Researcher: The target is a bacterial plasmid stabilization system protein: MRLDRTPHFLRAYNKAPKQIQAAFDKQVALLLENLHHPSLRAKKYGVAGDVWQARINDDWRFYFKIAGDVYRMEEIKKHPKK

The starting nanobody, numbered sequentially along its chain, is: QLQLVESGGGLVQPGGSLRLSCEASGFTVSTAITYWYRQAPGKQRELVAFINGFGNIYYADSVKGRFTISRDNAKNTVYLQMNSLRPEDTAIYYCVTLVFWGNSGQRYWGKGTPVTVSS

A model of the two together, with the target as the first chain:
Amino acid sequence: MRLDRTPHFLRAYNKAPKQIQAAFDKQVALLLENLHHPSLRAKKYGVAGDVWQARINDDWRFYFKIAGDVYRMEEIKKHPKK
Amino acid sequence: QLQLVESGGGLVQPGGSLRLSCEASGFTVSTAITYWYRQAPGKQRELVAFINGFGNIYYADSVKGRFTISRDNAKNTVYLQMNSLRPEDTAIYYCVTLVFWGNSGQRYWGKGTPVTVSS
């Protein structure tokens, strides 16, 4: 699998705290090895099912699409409390 | 042509130290994410540490306080200083980089450098 990053994702990543950048980089390493790694808690998001959500930590999530052998990073943001 | 060359592995007694090097060519390590993985015989590969292009660093809990990752941009090289080595650190250590061409990233693997910690 390869990794792609949208310009929007890059801007959001660069604004995130340093600890979150490092935590995301850890999670993407796990993703590239195994989409179903338990720490990711990766799941399809929304009705169309073409966007995935995965966990960075209790407070932060990232969002990606799968296109062939590419994971495309779409968004990184603080998860609303629920 | 992209290349990663690990060096610095070997045989060392428990409590000893080794410094692994990962020299890159064909790309600039300062804009990549460089990981150290290790794999012991019969075990799954594990992430040990990484340094990203912004200098953010991660250590696995099993190595925190004993291992230090660093980058020398002038030499295009990433290091892993391994102190207080234990028999459990015995593995083949792989340098892996996630290299970006614009927005697209691809992983490249070194061939590995073996580390043995035993009396």
């Amino acid at each position: 699998m390869r990794l792609d990053r949208t310009p929007h994702f890059l801007r959001a990543y660069n604004k995130a705290p340093k600890q979150i950048q490092a935590a995301f980089d850890k999670q993407v390493a796990l993703l590239l090895e195994n989409l179903h790694h338990p720490s990711l808690r990766a799941k399809k998001y929304g009705v169309a099912g073409d966007v995935w959500q995965a966990r960075i930590n209790d407070d932060w999530r990232f969002y990606f699409k799968i296109a062939g052998d590419v994971y495309r990073m779409e968004e990184i943001k603080k998860h609303p409390k629920k | 042509q992209l290349q990663l060359v690990e060096s610095g592995g070997g045989l060392v007694q428990p409590g000893g130290s080794l410094r692994l090097s990962c020299e890159a060519s064909g790309f600039t390590v300062s804009t990549a994410i460089t990981y150290w993985y290790r794999q012991a015989p019969g075990k799954q590969r594990e992430l040990v540490a990484f340094i990203n292009g912004f200098g953010n660093i991660y250590y696995a809990d099993s190595v925190k306080g004993r291992f230090t990752i660093s980058r020398d941009n002038a030499k295009n090289t990433v290091y892993l200083q391994m102190n207080s080595l234990r028999p459990e650190d015995t593995a083949i250590y792989y340098c892996v980089t996630l290299v970006f061409w614009g927005n697209s990233g691809q992983r490249y693997w070194g061939k590995g450098t073996p580390v043995t910690v035993s009396s």

Modeller: All structures here are computed, and outcomes reflect predicted interfaces rather than measured affinities.

Researcher: Does the binder gain or lose affinity with lysine in place of Phe50 and tyrosine in place of Gln106?

Modeller: It is predicted to lose a great deal. Phe50, in the binder's CDR2 loop, lies against the target's helical Ala22, Asp25 and Lys26, while Gln106 only grazes target Arg2. The variant has no reliable pose. Lysine plausibly sacrifices aromatic packing and repels Lys26, but this trial cannot separate the substitutions.

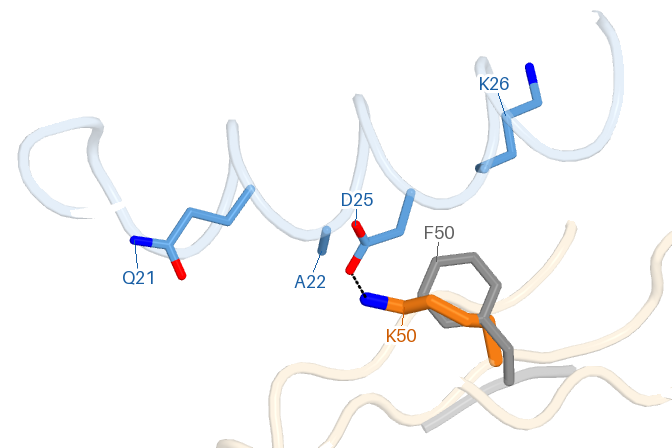
Lysine in place of Phe50 near target Ala22, Asp25 and Lys26, with the old side chain gray, the new orange and target residues blue. Each close-up shows one of several predicted models, with close polar atoms joined by dashes; a bond that most other predictions lack is treated as absent in the text.

Researcher: With lysine in place of Tyr35 and isoleucine in place of Asn56, does it retain less affinity than the starting design?

Modeller: Yes, far less is predicted. Tyr35 in CDR1 rests on target Ala29, and Asn56 in CDR2 hydrogen-bonds to target Gln21. Lysine lacks the ring and isoleucine the polar group, so either loss could matter, though the variant cannot be placed with confidence.

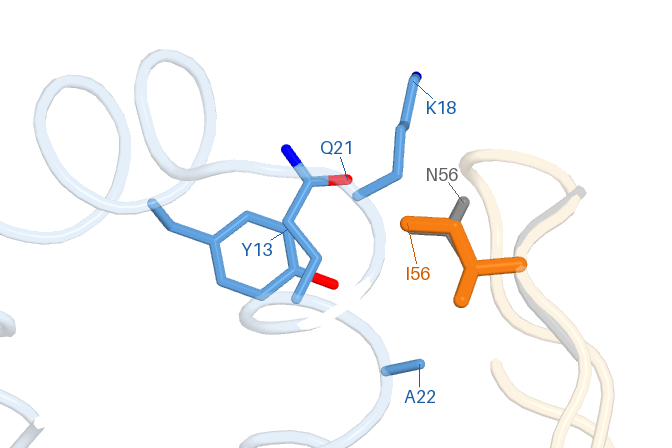
Isoleucine in place of Asn56, overlaid on the earlier pose near target Lys18, Gln21 and Ala22.

Researcher: Do leucine in place of Phe54 and valine in place of Gly105 make it bind better?

Modeller: No, predicted binding stays about the same. In CDR2, leucine largely gives up Phe54's packing against target Tyr13. In CDR3, valine keeps glycine's backbone hydrogen bond with target Leu3 and adds packing against Leu3 and Arg5. Elsewhere, hydrogen bonds to the target's backbone appear while those to its Tyr13 and Gln21 vanish, so gains and losses may cancel.

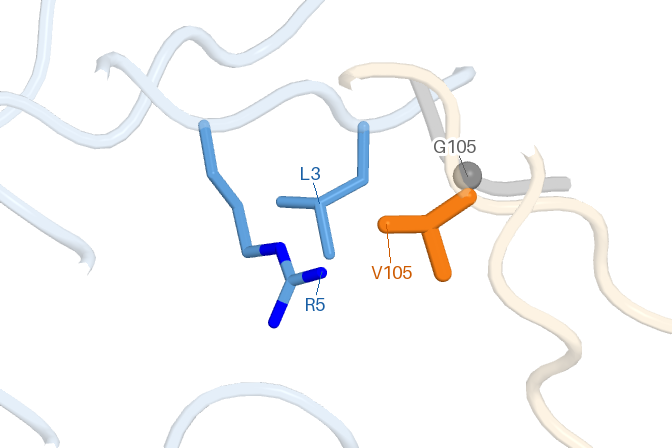
Valine in place of Gly105, beside target Leu3 and Arg5.

Researcher: Would leucine in place of Phe100 and glutamate in place of Gly105 be a step backward?

Modeller: No, the prediction is more like standing still. Leucine loses the contacts that Phe100 in CDR3 makes with target Leu3 and Arg5, and binder Asn103 and Ser104 lose hydrogen bonds. Glu105 keeps its backbone bond and forms a salt bridge with Arg5, which may compensate.

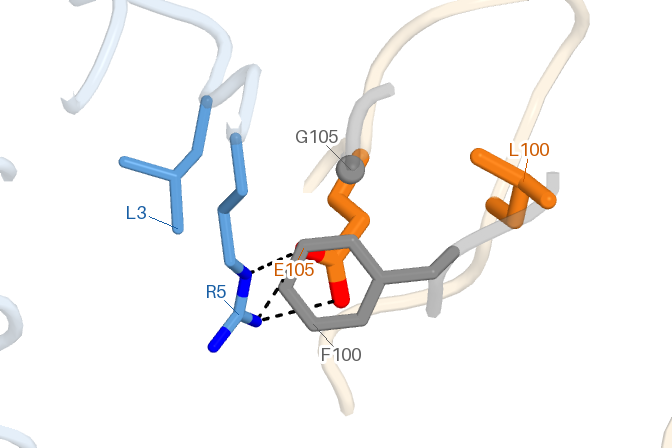
Leucine in place of Phe100 and glutamate in place of Gly105, with target Leu3 and Arg5.

Researcher: Does aspartate in place of Gly105, alone, strengthen the binder's hold?

Modeller: No, modelled binding gets much weaker, and no dependable pose emerges. Aspartate may disturb the backbone pairing with target Leu3. Charge alone seems an insufficient explanation, since the longer glutamate is tolerated here, at least alongside binder Leu100.

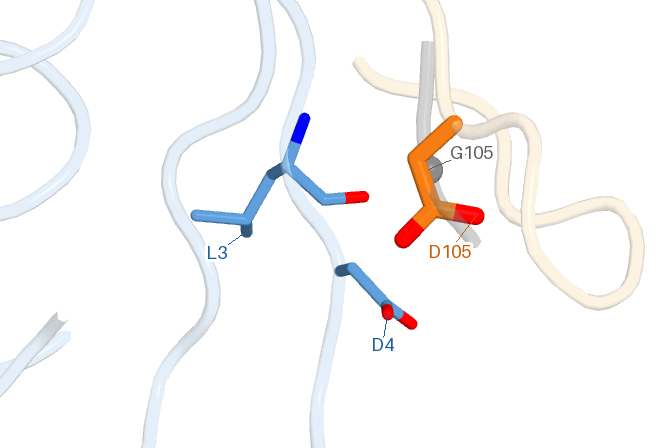
Aspartate in place of Gly105, near target Leu3 and Asp4.

Researcher: Is glycine in place of Asn103 likely to hurt the interaction?

Modeller: No, it is expected to stay about the same. This CDR3 position loses its side-chain hydrogen bond and packing with target Arg5, but the bond between their backbones survives. That suggests the asparagine side chain contributes little.

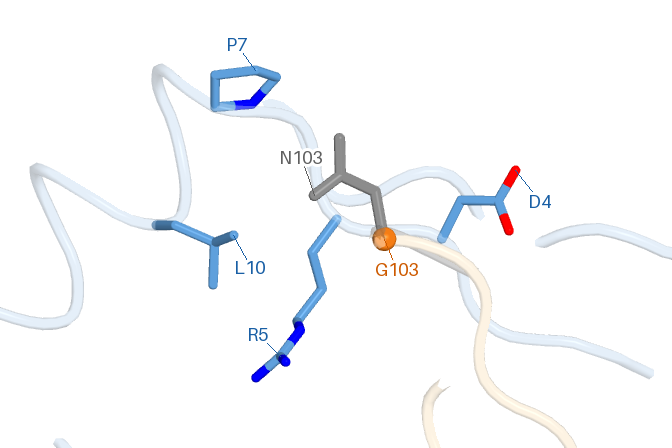
Glycine in place of Asn103, with target Arg5, Pro7 and Leu10.

Researcher: Tell me whether arginine in place of Phe50 gains or loses affinity.

Modeller: It loses heavily in the prediction, leaving no trustworthy pose. This time the substitution stands alone, supporting the inference that the patch formed by target Ala22, Asp25 and Lys26 suits an aromatic ring better than a flexible, positive side chain.

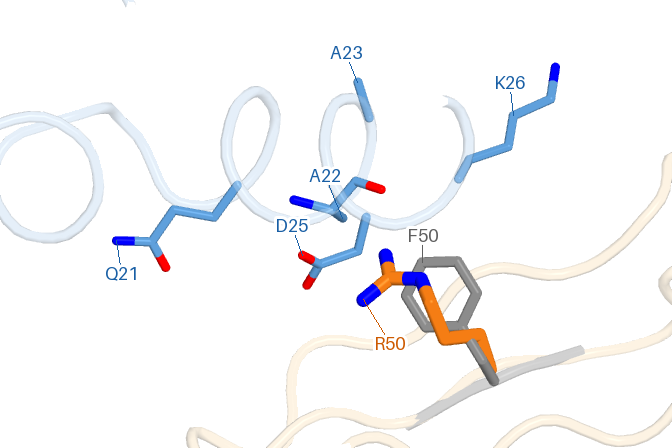
Arginine in place of Phe50, overlaid on the earlier pose near target Ala22, Asp25 and Lys26.

Researcher: Does the binder retain less affinity with aspartate in place of Asn103 and alanine in place of Gly105?

Modeller: Yes, it is predicted to retain less. The original residues pair with the backbone of target Arg5 and Leu3, respectively. The variant's placement is uncertain, so the contacts cannot show whether the new charge or the added methyl group is responsible.

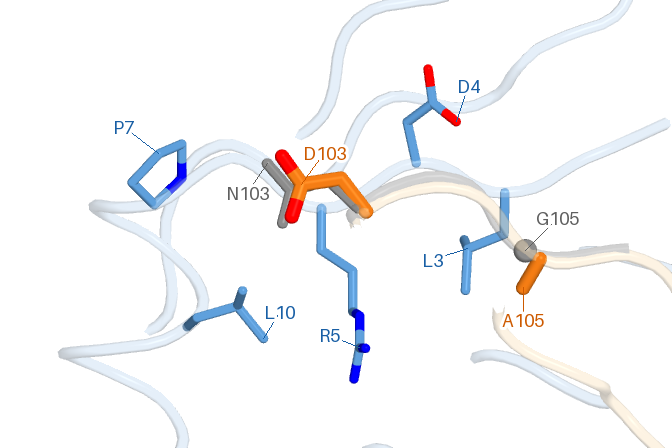
Aspartate in place of Asn103 and alanine in place of Gly105, near target Leu3, Asp4 and Arg5.

Researcher: Do histidine in place of Asn52 and aspartate in place of Tyr58 improve binding?

Modeller: No, computed binding is worse. In CDR2, Asn52 hydrogen-bonds to target Tyr13 and Asp25, and Tyr58 leans on target Lys26. Histidine may fit that polar site poorly, and aspartate removes a broad packing surface, but without a settled pose both explanations are tentative.

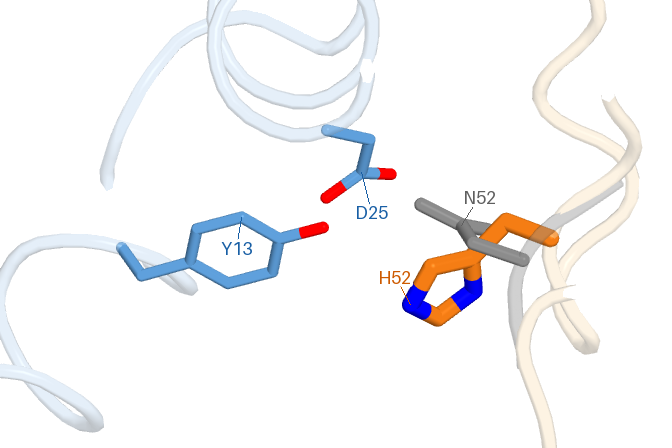
Histidine in place of Asn52, beside target Tyr13 and Asp25.

Researcher: Would methionine in place of Phe100 and aspartate in place of Ser104 set the binder back?

Modeller: Yes, predicted binding worsens sharply, with no convincing pose. The ring against target Leu3 and Arg5 is gone, and the serine that hydrogen-bonds to target Asp4 becomes an acid. Repulsion between the two aspartates is plausible, though not isolated here.

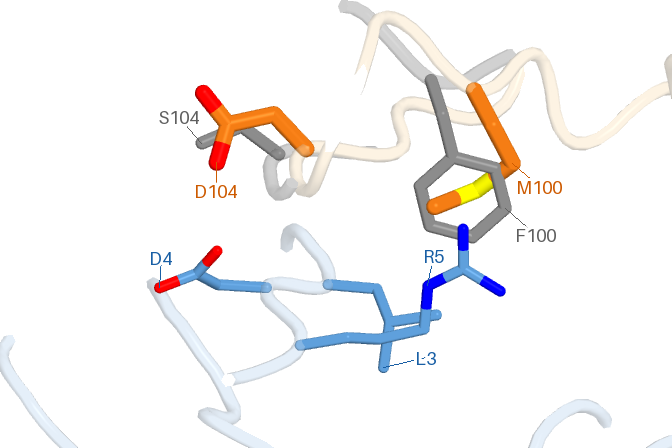
Methionine in place of Phe100 and aspartate in place of Ser104, with target Leu3, Asp4 and Arg5.

Researcher: Does leucine in place of Phe54, by itself, strengthen the hold?

Modeller: Yes, it strengthens predicted binding, and this becomes the best design so far. Phenylalanine sits against target Tyr13, whereas leucine only brushes Tyr13 and Gln21, so the contacts do not explain the gain. The result suggests that valine at binder position 105 offsets this benefit in the earlier pairing.

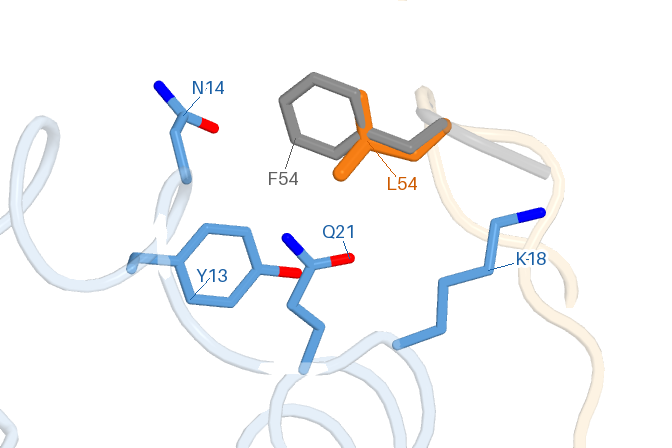
Leucine in place of Phe54, near target Tyr13 and Gln21.

Researcher: With Leu54 carried forward, are leucine in place of Ser104 and tyrosine in place of Arg107 likely to hurt?

Modeller: Yes, they are predicted to hurt. Ser104, which in the best design so far hydrogen-bonds to target Arg2, gives way to packing against Arg2 and Asp4. Tyr107 in CDR3 still touches target Leu32, but lacks arginine's hydrogen bond to that backbone and its salt bridge with target Glu33. The new contacts apparently fail to compensate, though either substitution could be responsible.

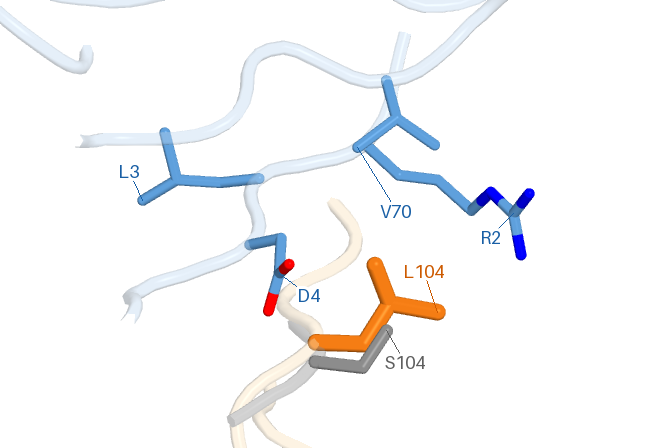
Leucine in place of Ser104, beside target Arg2 and Asp4.

Researcher: Is affinity gained or lost with tyrosine in place of Ile33 and glycine in place of Asn56?

Modeller: Much is lost, by the prediction. Tyr33 in CDR1 presses against target Asp25, which isoleucine only skims in this design, while glycine drops the hydrogen bond to target Gln21. Binder Tyr37 gains contacts with target Ala29 and Glu33, and binder Ser104 loses its bond. The bulky ring may shift the binder, or glycine may loosen CDR2.

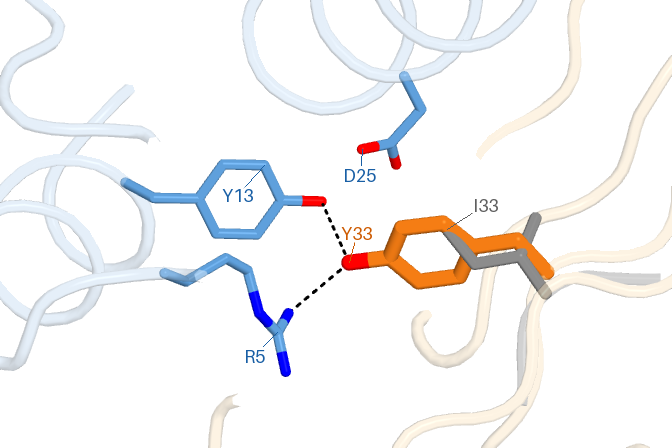
Tyrosine in place of Ile33, with target Arg5, Tyr13 and Asp25.

Researcher: With tyrosine in place of Asn103 and threonine in place of Ser104, does it retain less affinity than the best design so far?

Modeller: No, it is predicted to hold more, and both substitutions are kept. Tyr103 preserves the backbone pairing with target Arg5 and reaches target Pro7, whose ring is a natural partner for an aromatic side chain. Thr104 exchanges serine's hydrogen bond to target Arg2 for packing there, and bonds to target Asp4. Either or both may supply the gain.

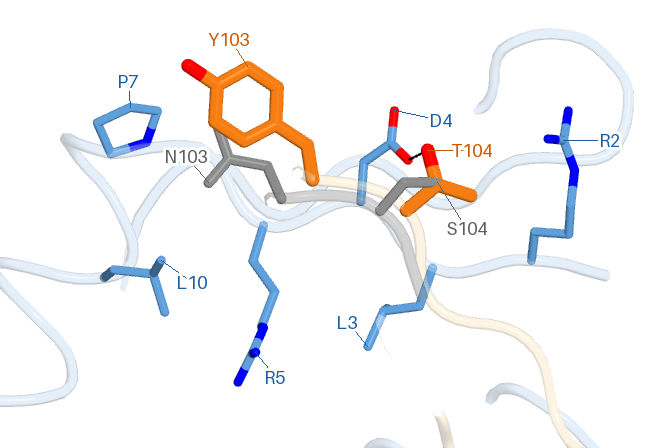
Tyrosine in place of Asn103 and threonine in place of Ser104, along target Arg2, Asp4, Arg5 and Pro7.

Researcher: Do threonine in place of Asn56 and tryptophan in place of Gly105 make that design bind better?

Modeller: No, it is modelled to bind far worse. Tryptophan keeps the backbone bond and spreads across target Leu3, Arg5, Phe24 and Val28. Threonine still meets target Ala22 but loses Lys18 and the hydrogen bond to Gln21. Binder Phe100 and Thr104 also lose packing, so tryptophan may displace its neighbours, although the loss at position 56 could matter as much.

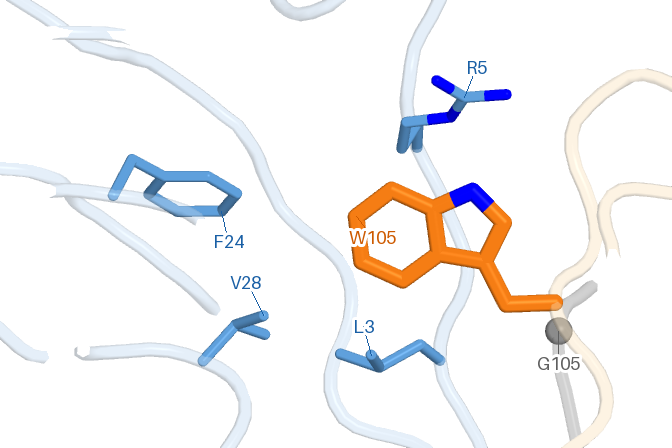
Tryptophan in place of Gly105, among target Leu3, Arg5, Phe24 and Val28.

Researcher: Would isoleucine in place of Thr104 and leucine in place of Arg107 be a step backward?

Modeller: No, a predicted step forward, making this the best design so far. Ile104 lies against target Arg2 and Asp4, giving up threonine's hydrogen bond. Leu107 covers target Leu32 and Glu33 without arginine's hydrogen bond or salt bridge, and the binder's framework Trp109 now hydrogen-bonds to Glu33. Since leucine at 104 with tyrosine at 107 fares worse in an earlier design, shape probably matters beyond hydrophobicity.

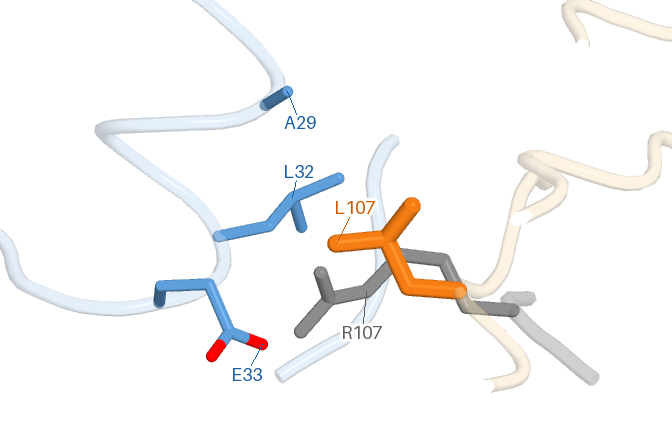
Leucine in place of Arg107, beside target Ala29, Leu32 and Glu33.

Researcher: Do methionine in place of Leu98 and glutamate in place of Phe100 strengthen the hold?

Modeller: No, predicted binding gets much weaker. Met98 in CDR3 keeps leucine's contact with target Leu32 and adds Leu3. Glu100 trades aromatic packing against target Leu3 and Arg5 for a salt bridge with Arg5, while binder Leu107 and Trp109 lose contacts with target Glu33. An exposed charge pair may be a poor exchange for that packing, though methionine could share the blame.

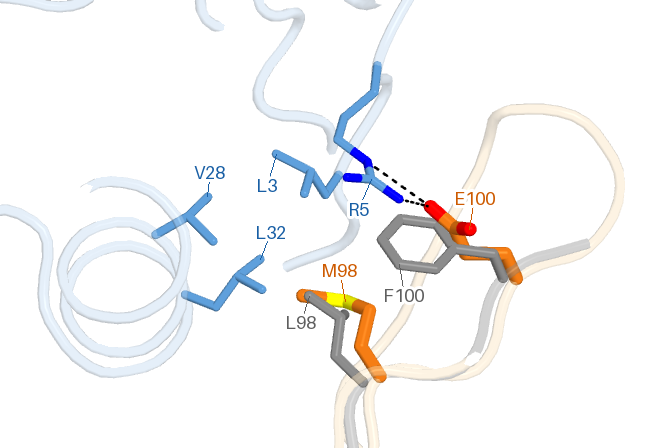
Methionine in place of Leu98 and glutamate in place of Phe100, with target Leu3, Arg5 and Leu32.

Researcher: Which design is best overall?

Modeller: The one with leucine in place of Phe54, tyrosine in place of Asn103, isoleucine in place of Ser104 and leucine in place of Arg107. Its interface is confidently modelled, and its predicted binding is far better than the starting design's: QLQLVESGGGLVQPGGSLRLSCEASGFTVSTAITYWYRQAPGKQRELVAFINGLGNIYYADSVKGRFTISRDNAKNTVYLQMNSLRPEDTAIYYCVTLVFWGYIGQLYWGKGTPVTVSS

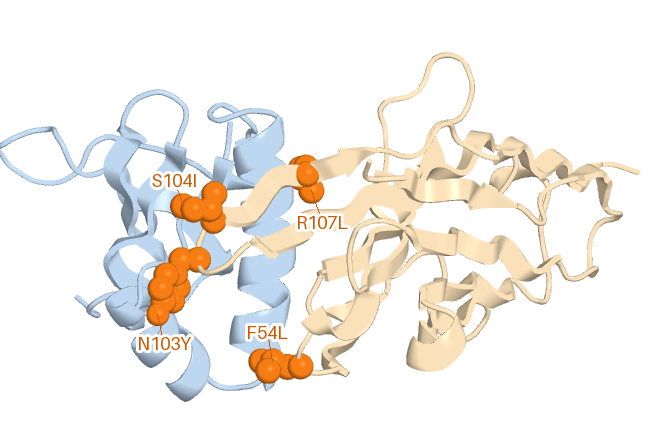
The final complex, with the target pale blue, the binder pale orange and side chains that differ from the start as orange spheres.

Researcher: What does this target want from a binder?

Modeller: Along the target's helix, the predictions favor keeping aromatic side chains at binder positions 35, 50 and 58, covering target Ala22, Asp25, Lys26 and Ala29. Binder Asn52 and Asn56 supply hydrogen bonds to target Asp25 and Gln21, and leucine is preferred to phenylalanine between them.

Near the target's N-terminus, they favor backbone pairing through binder positions 103 and 105, supported by Phe100, with tyrosine at 103, a beta-branched residue at 104 and glycine as the safest choice at 105. Target Leu32 and Glu33 suit binder Leu107, with framework Arg45 and Trp109 as polar partners for the acid.

The predictions argue most directly against arginine at binder position 50 and aspartate at 105. Paired substitutions also caution against acids at 100 or 104, bulky rings at 33 or 105, and replacing Asn56, even when new contacts appear in exchange.